The target is a bacterial transcriptional regulator, possibly a single domain of it: MGDFEVTRRTTIAADPARIHGFIDNFRQWRLWSPWEDADPQLARTYTGPESGLGARYTWRGNRKAGAGAMEIKADAEREIGIELVFEKPFKATNFVTFTLTPTAGGTEVTWRMTGTHSGLMGMLGKVFPIDNLIGKDFDKGLARLKTIAESA

The starting antibody Fv, with VH and VL each numbered sequentially: VH: EVQLLESGPELVRLGASVKVSCKASGYTDDDYLMYWVKQSHGKSLEWIGYILPYNDKTSYNQKFKGKATLTVDKSSSTAFMHLNSLTSEDSAVYYCARIPPPTFFKELIIYWGQGTSVTVSS VL: DIVMTQAAPSVPVTPGESVSISCRSSKSVLNEQEINLLYWFLQRPGQSPQLLIYRADVRASGVPDRFSGSGSGTAFTLRISKVEAEDVGVYYCMQTLEKPWTFGGGTKLDVK

Predicted structure:
Amino acid sequence: MGDFEVTRRTTIAADPARIHGFIDNFRQWRLWSPWEDADPQLARTYTGPESGLGARYTWRGNRKAGAGAMEIKADAEREIGIELVFEKPFKATNFVTFTLTPTAGGTEVTWRMTGTHSGLMGMLGKVFPIDNLIGKDFDKGLARLKTIAESA
Amino acid sequence: EVQLLESGPELVRLGASVKVSCKASGYTDDDYLMYWVKQSHGKSLEWIGYILPYNDKTSYNQKFKGKATLTVDKSSSTAFMHLNSLTSEDSAVYYCARIPPPTFFKELIIYWGQGTSVTVSS
Amino acid sequence: DIVMTQAAPSVPVTPGESVSISCRSSKSVLNEQEINLLYWFLQRPGQSPQLLIYRADVRASGVPDRFSGSGSGTAFTLRISKVEAEDVGVYYCMQTLEKPWTFGGGTKLDVK
Repeated sequence: MGDFEVTRRTTIAADPARIHGFIDNFRQWRLWSPWEDADPQLARTYTGPESGLGARYTWRGNRKAGAGAMEIKADAEREIGIELVFEKPFKATNFVTFTLTPTAGGTEVTWRMTGTHSGLMGMLGKVFPIDNLIGKDFDKGLARLKTIAESA
Repeated sequence: EVQLLESGPELVRLGASVKVSCKASGYTDDDYLMYWVKQSHGKSLEWIGYILPYNDKTSYNQKFKGKATLTVDKSSSTAFMHLNSLTSEDSAVYYCARIPPPTFFKELIIYWGQGTSVTVSS
Repeated sequence: DIVMTQAAPSVPVTPGESVSISCRSSKSVLNEQEINLLYWFLQRPGQSPQLLIYRADVRASGVPDRFSGSGSGTAFTLRISKVEAEDVGVYYCMQTLEKPWTFGGGTKLDVK
């Protein structure tokens, strides 16, 4: 439990397994993640298994983009848990969960993140509604994920 | 590259009101913060307050509560500061500033208006 | 209110020299995540303030690397190596740990 929690949902007309494949492989995140354009010079490294438990993604950018890593810490048929760690410009740990719930029309995807404000509040204190700003990124990413998962 | 253009110099009478505008060019998003700063002649900068256009939430320096009112017209990308009951101590240059929200991968950037001179005379 | 003090109202400089400008806060500006909510601005003559440093030591975009910030808690320093003509102006520190956000009194970089 951290200082903030953000949750967003969408319904995708696709089976859970198809959606799961876009999330459990960090190389696939470039197709839908709202964070794709953070630094055009970003160095990306993928280690461990290609997908699923233990898959790891590290990034190193300029001083403003910083450096950090994501690792899949839990991988089940309908739930993917990811530890998100920033090392630069400041140290922070966040936990990300995707939950895939079957519905009559497809799958409800829930994107949840918890963490501390240190990684997001280090510039101006507690001024911005960071939970809502992260939520807008989540909505954008879920819309992109819906588009690609529903494509032939 | 947002540019902020403040309204022109104001010469106003003691006890009157003035409304300073701050128009953003290139503005396409309401996820920023606008704040205002007062600089009296020979003195430092004083923070007046901010407004979040996203939800119109304001926060004021207690010194300026009742003196200044901050608003935003999103359709024209223009922030306003209304000063009432003007005294000689309100004579100053007033700056607006715009800060886009920090995200995981973005630096802090502050855009400043050119300043609006307000002169209060009897 | 957190009082920000810049003890020197003016610092003389010869172009090409290095200079340091001090700022002290009446209370630590370190937040619960150990981030200093401390900023440095330059206001050149006739111009608006310009952000130089945030979080005490992070240089803003477009700011030359001759500017550097250091310090923590209640004591901070802005260092300018090899001062250039464009560096003339008034330097302000500011905190955003607590409202109201407060500025130091300013330090004028005075060419000798």

Every structure and binding outcome here comes from computation rather than experiment.

Round 1 tries VH D31Y with VL R59Q. The starting design, which serves as the baseline, has no reliable pose, so neither original residue has known contacts. Would you expect these mutations to destabilise the complex?

Result: No, predicted stability stays about the same, and the baseline stands. The variant also lacks a reliable pose, leaving no contacts to interpret.

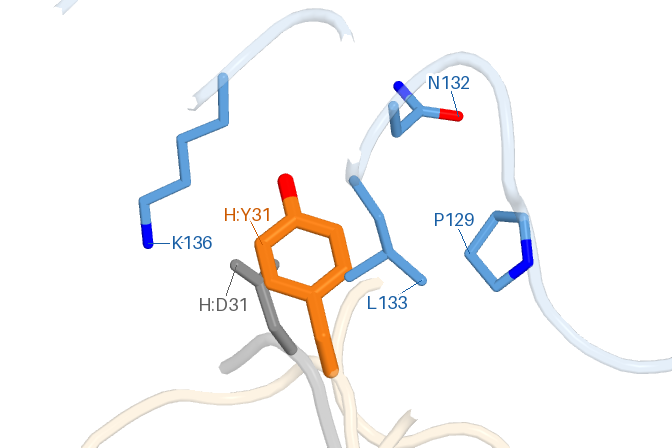
VH D31Y is shown with the old side chain in gray, the new one in orange, and target P129, N132, L133 and K136 in blue. Dashes in these pictures mark polar contacts in a single prediction; the discussion ignores those that don't recur across predictions.

Round 2 makes VL N31M/I35V/R59Q, again at positions with no assignable contacts. Should you prioritize this variant when choosing which binders to make?

Result: Yes, predicted binding rises, and it becomes the baseline. A pose emerges in which VL M31 rests against target G119, L120 and M123, VL V35 meets target P89 and F90, and VL Q59 grazes target K64. Methionine plausibly suits its nonpolar patch better than asparagine, but no mutation can take individual credit.

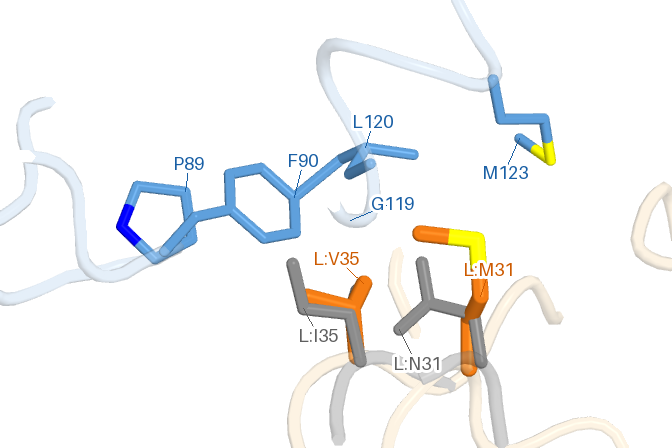
VL N31M/I35V is shown with target P89, F90, G119, L120 and M123, the old binder overlaid on the new pose.

Round 3 makes VH P100I in CDR-H3, where the proline only brushes target F128. Is this variant predicted to be the better binder?

Result: Yes, it is predicted better and is carried forward. VH I100 has no lasting target contact, but VH F104 gains packing against target M113 and I134. Losses include the contact of VH P102 with target F128 and the salt bridge from VH E107 to target K64. The benefit seems indirect: lifting proline's backbone constraint may let the loop seat VH F104 better.

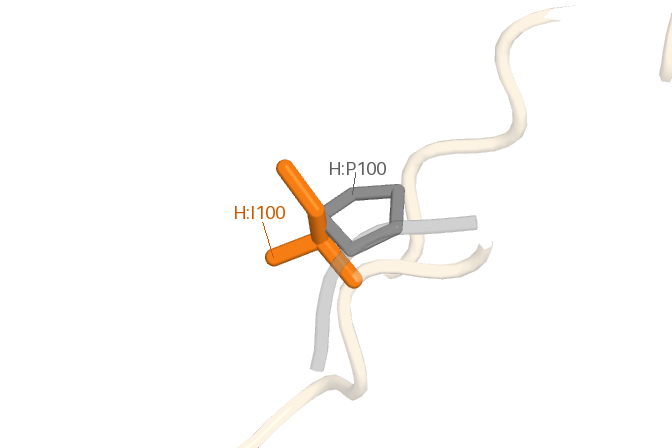
VH P100I is shown with no target residue near enough to draw.

Round 4 tries VH L33W/L52I. VH L33 lies against target F128, and VH L52 against target P129. Would you expect this pair to destabilise the complex?

Result: Yes, the complex is predicted to be greatly destabilised, so the baseline stays. No dependable pose remains. Tryptophan may be too bulky beside target F128, or isoleucine's branching may fit poorly; the two effects cannot be separated.

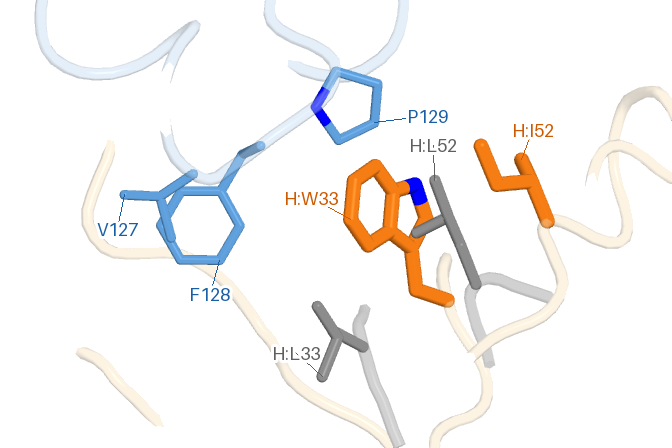
VH L33W/L52I is shown with target V127, F128 and P129.

Round 5 makes VH P101W/F104L. VH P101 touches target F128 and L133, while VH F104 sits among target F86, F90, M113, M121 and I134. Should you prioritize this variant?

Result: No, set it aside; predicted binding falls sharply. The pose shifts, and although VH W101 adds target L124, VH L104 retains only target F86. VH D30 also loses its salt bridge to target K136. Leucine probably underfills the hydrophobic pocket, though the tryptophan may also displace the loop.

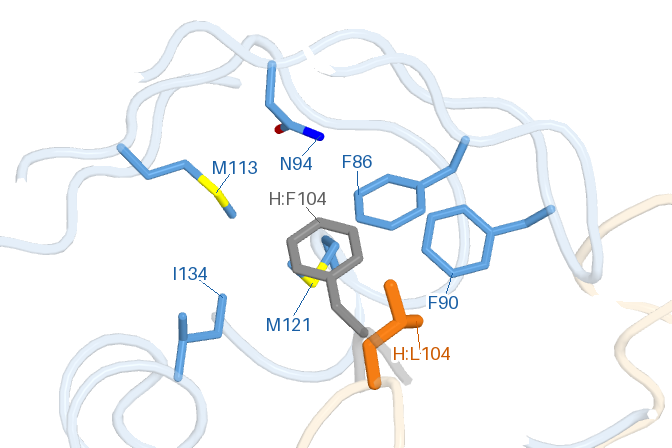
VH F104L is shown with target F86, F90, N94, M113, M121 and I134.

Round 6 tries VH D31Y alone. The aspartate hydrogen-bonds to target N132, touches L133 and forms a salt bridge with K136. Is the tyrosine variant predicted to be the better binder?

Result: Yes, it is predicted better and becomes the baseline. VH Y31 spreads across target P129, N132, L133 and K136. The ring's broad packing apparently outweighs the lost polar bonds, including the salt bridge from VH D30 to target K136. The same mutation brings no predicted gain in round 1, perhaps because it needs an established pose.

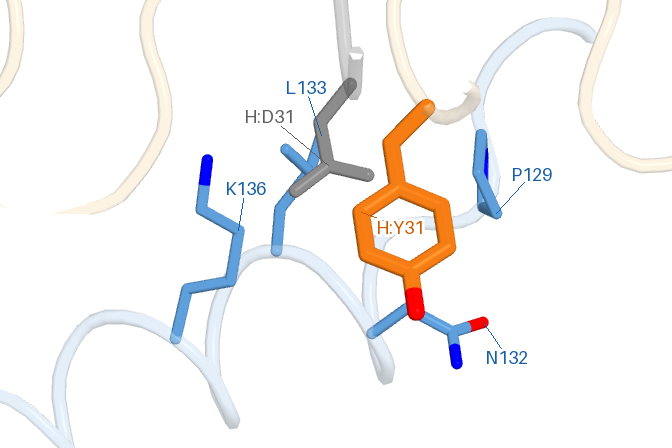
VH D31Y is shown with target P129, N132, L133 and K136.

Round 7 makes VL Q33V in CDR-L1. The glutamine leans on target K91 and hydrogen-bonds to its backbone. Would you expect this mutation to destabilise the complex?

Result: Yes, a large loss of stability is predicted, and the mutation is dropped. VL V33 holds no steady contact, and VL V58 leaves target R63, although CDR-L2 gains hydrogen bonds. Valine is shorter and has no amide, so it probably cannot anchor this edge of the interface.

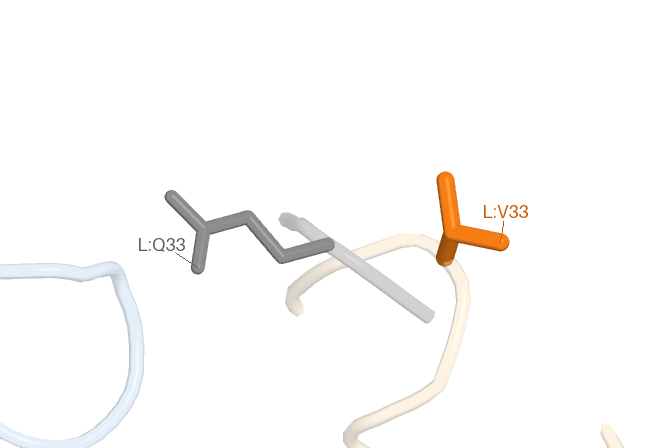
VL Q33V is shown with the old binder overlaid on the new pose and no target residue near enough to draw.

Round 8 tries VH Y50W in CDR-H2, where the tyrosine rests on target V127. Should you prioritize this mutation?

Result: No, predicted binding falls, and tyrosine stays. VH W50 still touches target V127, but VH L52 moves from target P129 to F128, and VH I99 loses target F128. The larger ring may disturb its neighbours without finding a new partner itself.

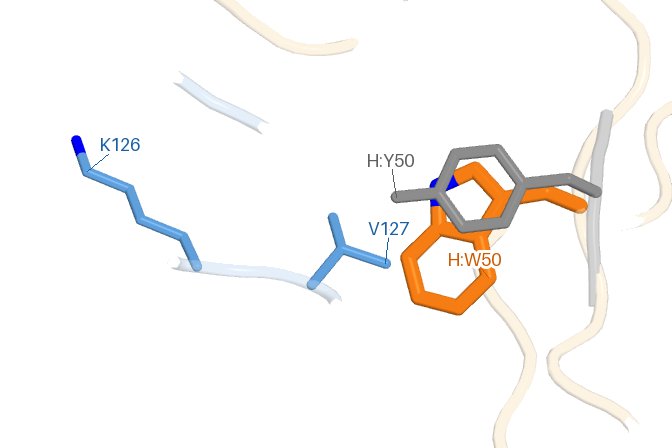
VH Y50W is shown with target K126 and V127.

Round 9 combines VH Y32S with VL L37D. VH Y32 contacts target L133, and VL L37 contacts target M123. Is this variant predicted to be the better binder?

Result: Yes, it is predicted better, and both mutations join the baseline. VL D37 stays against target M123 and adds a hydrogen bond to its backbone, while VH S32 skims target F128. The pose shifts, bringing VH F104 to target W35 and giving VH D29 a backbone hydrogen bond to target K136. The aspartate's bond, the room freed by serine, or both may favor this arrangement.

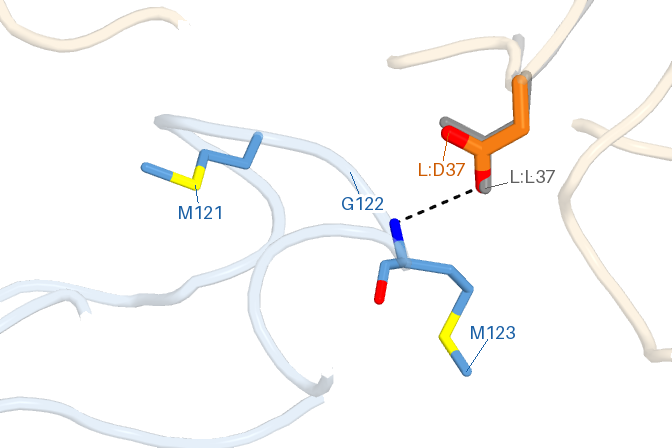
VL L37D is shown with target M121, G122 and M123, the old binder overlaid on the new pose.

Round 10 makes VH F105N. The phenylalanine nestles among target W35, A38, W59, A65 and F86. Would you expect this mutation to destabilise the complex?

Result: Yes, the modelled complex is far less stable, so the baseline holds. VH N105 keeps only target W35, touching it and hydrogen-bonding to its backbone, and VH F104 loses target F90. A small polar amide seems a poor substitute for a ring in this aromatic pocket.

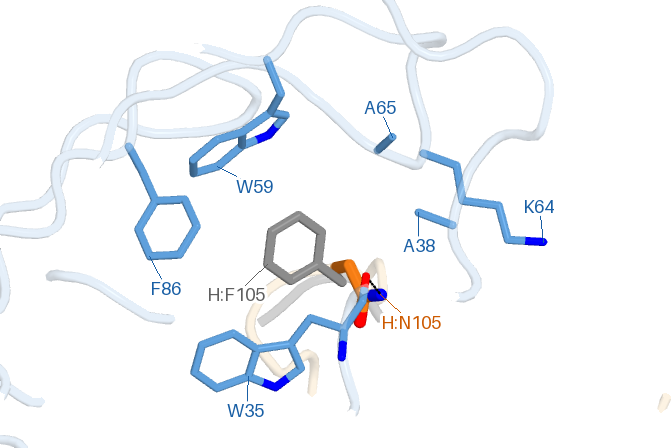
VH F105N is shown with target W35, A38, W59, K64, A65 and F86.

Round 11 tries VH P102T/L108R. VH P102 sits against target M121, while VH L108 scarcely reaches target L124. Should you prioritize this pair?

Result: No, leave it out; predicted binding drops steeply. Both new residues only graze target M121, with VH R108 also brushing target L124. VH T103 gains target I134 and D137, but CDR-L2 loses packing with target F90 and hydrogen bonds to target R63. A looser loop or a charge beside nonpolar residues could be responsible.

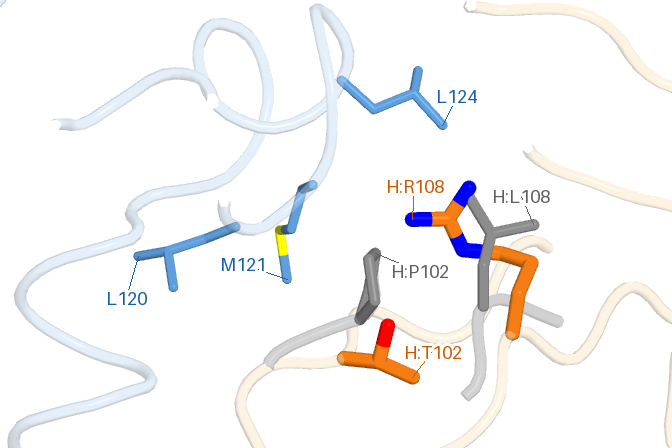
VH P102T/L108R is shown with target L120, M121 and L124.

Round 12 combines VH Y50M/P101W with VL D37Y. VH Y50 touches target V127, VH P101 meets target M121, F128 and L133, and VL D37 bonds to the backbone of target M123. Is this variant predicted to be the better binder?

Result: No, it is predicted far worse and is discarded. Without a trustworthy pose, contacts cannot explain the loss. VH P101W also appears in the unfavorable round 5, which makes it suspect, but it is never tested alone.

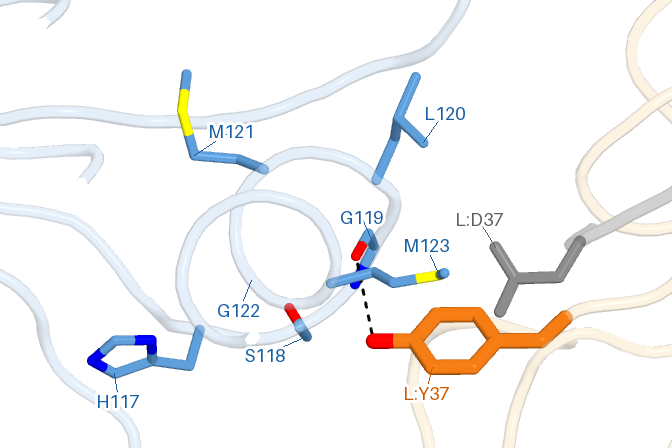
VL D37Y is shown with target residues H117 through M123.

Round 13 combines VH F104Y with VL V35I/R55S. VH F104 contacts target W35, F86, F90, N94, M113, L120 and I134. VL V35 skims target S118 and G122, and VL R55 touches target F90 and bonds to the backbone of target L120. Would you expect these mutations to destabilise the complex?

Result: No, predicted stability is about the same, and the baseline is retained. VH Y104 keeps much of the pocket and hydrogen-bonds to target N94, while VL I35 and S55 make only glancing contacts. The new bond may offset the one lost from VL R55.

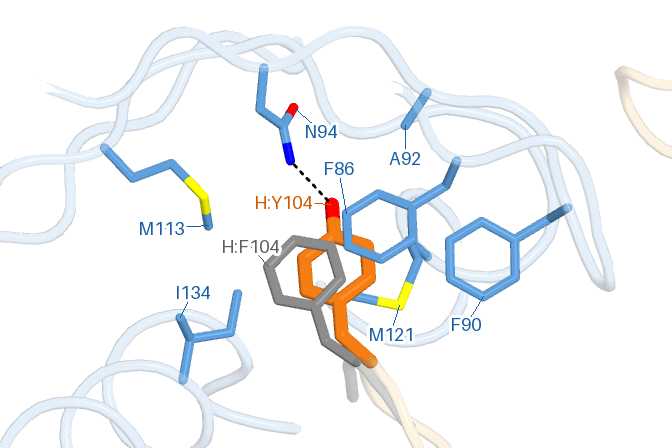
VH F104Y is shown with target F86, F90, N94, M113, M121 and I134.

Round 14 makes VH Y31V, where the tyrosine covers target P129, N132, L133 and K136. Should you prioritize this mutation?

Result: No, predicted binding falls, and tyrosine is kept. VH V31 reaches only target P129 and L133, and VH D29 loses its backbone bond to target K136. Together with round 6, this suggests that the position rewards a ring's reach more than nonpolar character alone.

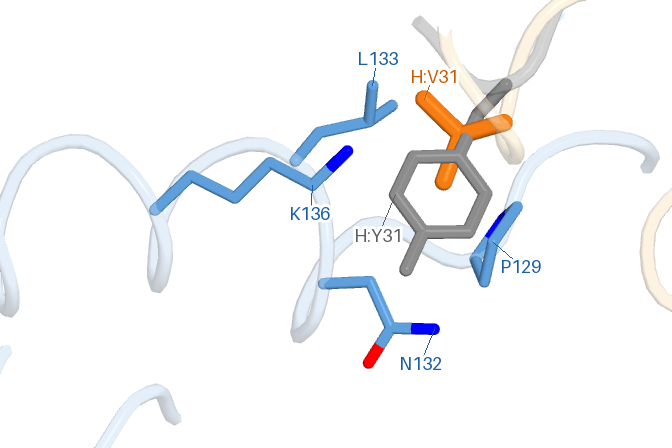
VH Y31V is shown with target P129, N132, L133 and K136.

The best design overall comes from round 9, carries VH D31Y/Y32S/P100I and VL N31M/I35V/L37D/R59Q, and is predicted to bind far better than the start, with a confidently modelled interface: VH: EVQLLESGPELVRLGASVKVSCKASGYTDDYSLMYWVKQSHGKSLEWIGYILPYNDKTSYNQKFKGKATLTVDKSSSTAFMHLNSLTSEDSAVYYCARIIPPTFFKELIIYWGQGTSVTVSS VL: DIVMTQAAPSVPVTPGESVSISCRSSKSVLMEQEVNDLYWFLQRPGQSPQLLIYRADVQASGVPDRFSGSGSGTAFTLRISKVEAEDVGVYYCMQTLEKPWTFGGGTKLDVK

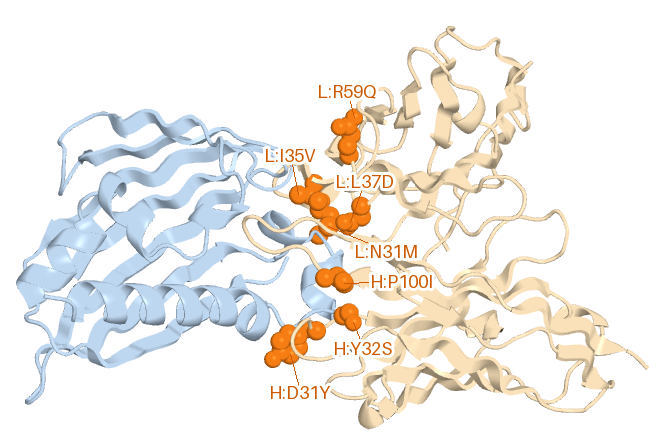
The final complex is shown with the target in pale blue, the binder in pale orange and side chains that differ from the start as orange spheres.

Against this target, the predictions favor aromatic rings in CDR-H3: VH F105 among target W35, W59 and F86, and VH F104 among target F86, F90, M113 and I134, where tyrosine also appears tolerated. They prefer isoleucine to proline at VH 100, and tyrosine at VH 31 to span target P129 through K136. VH L33, Y50, L52 and P101 supply close packing around target V127 and F128.

In VL, the favored design has nonpolar M31 and hydrogen-bonding D37 at target M123, retains glutamine at position 33, and surrounds target R63 with polar partners, including VL Q59 and D65.

The predictions argue against a small polar residue at VH 105, valine at VH 31 or VL 33, and tryptophan at VH 50. They also disfavor the combinations that enlarge VH 33 or 101, shrink VH 104, or pair threonine at VH 102 with arginine at VH 108, though the individual contributions there remain unresolved.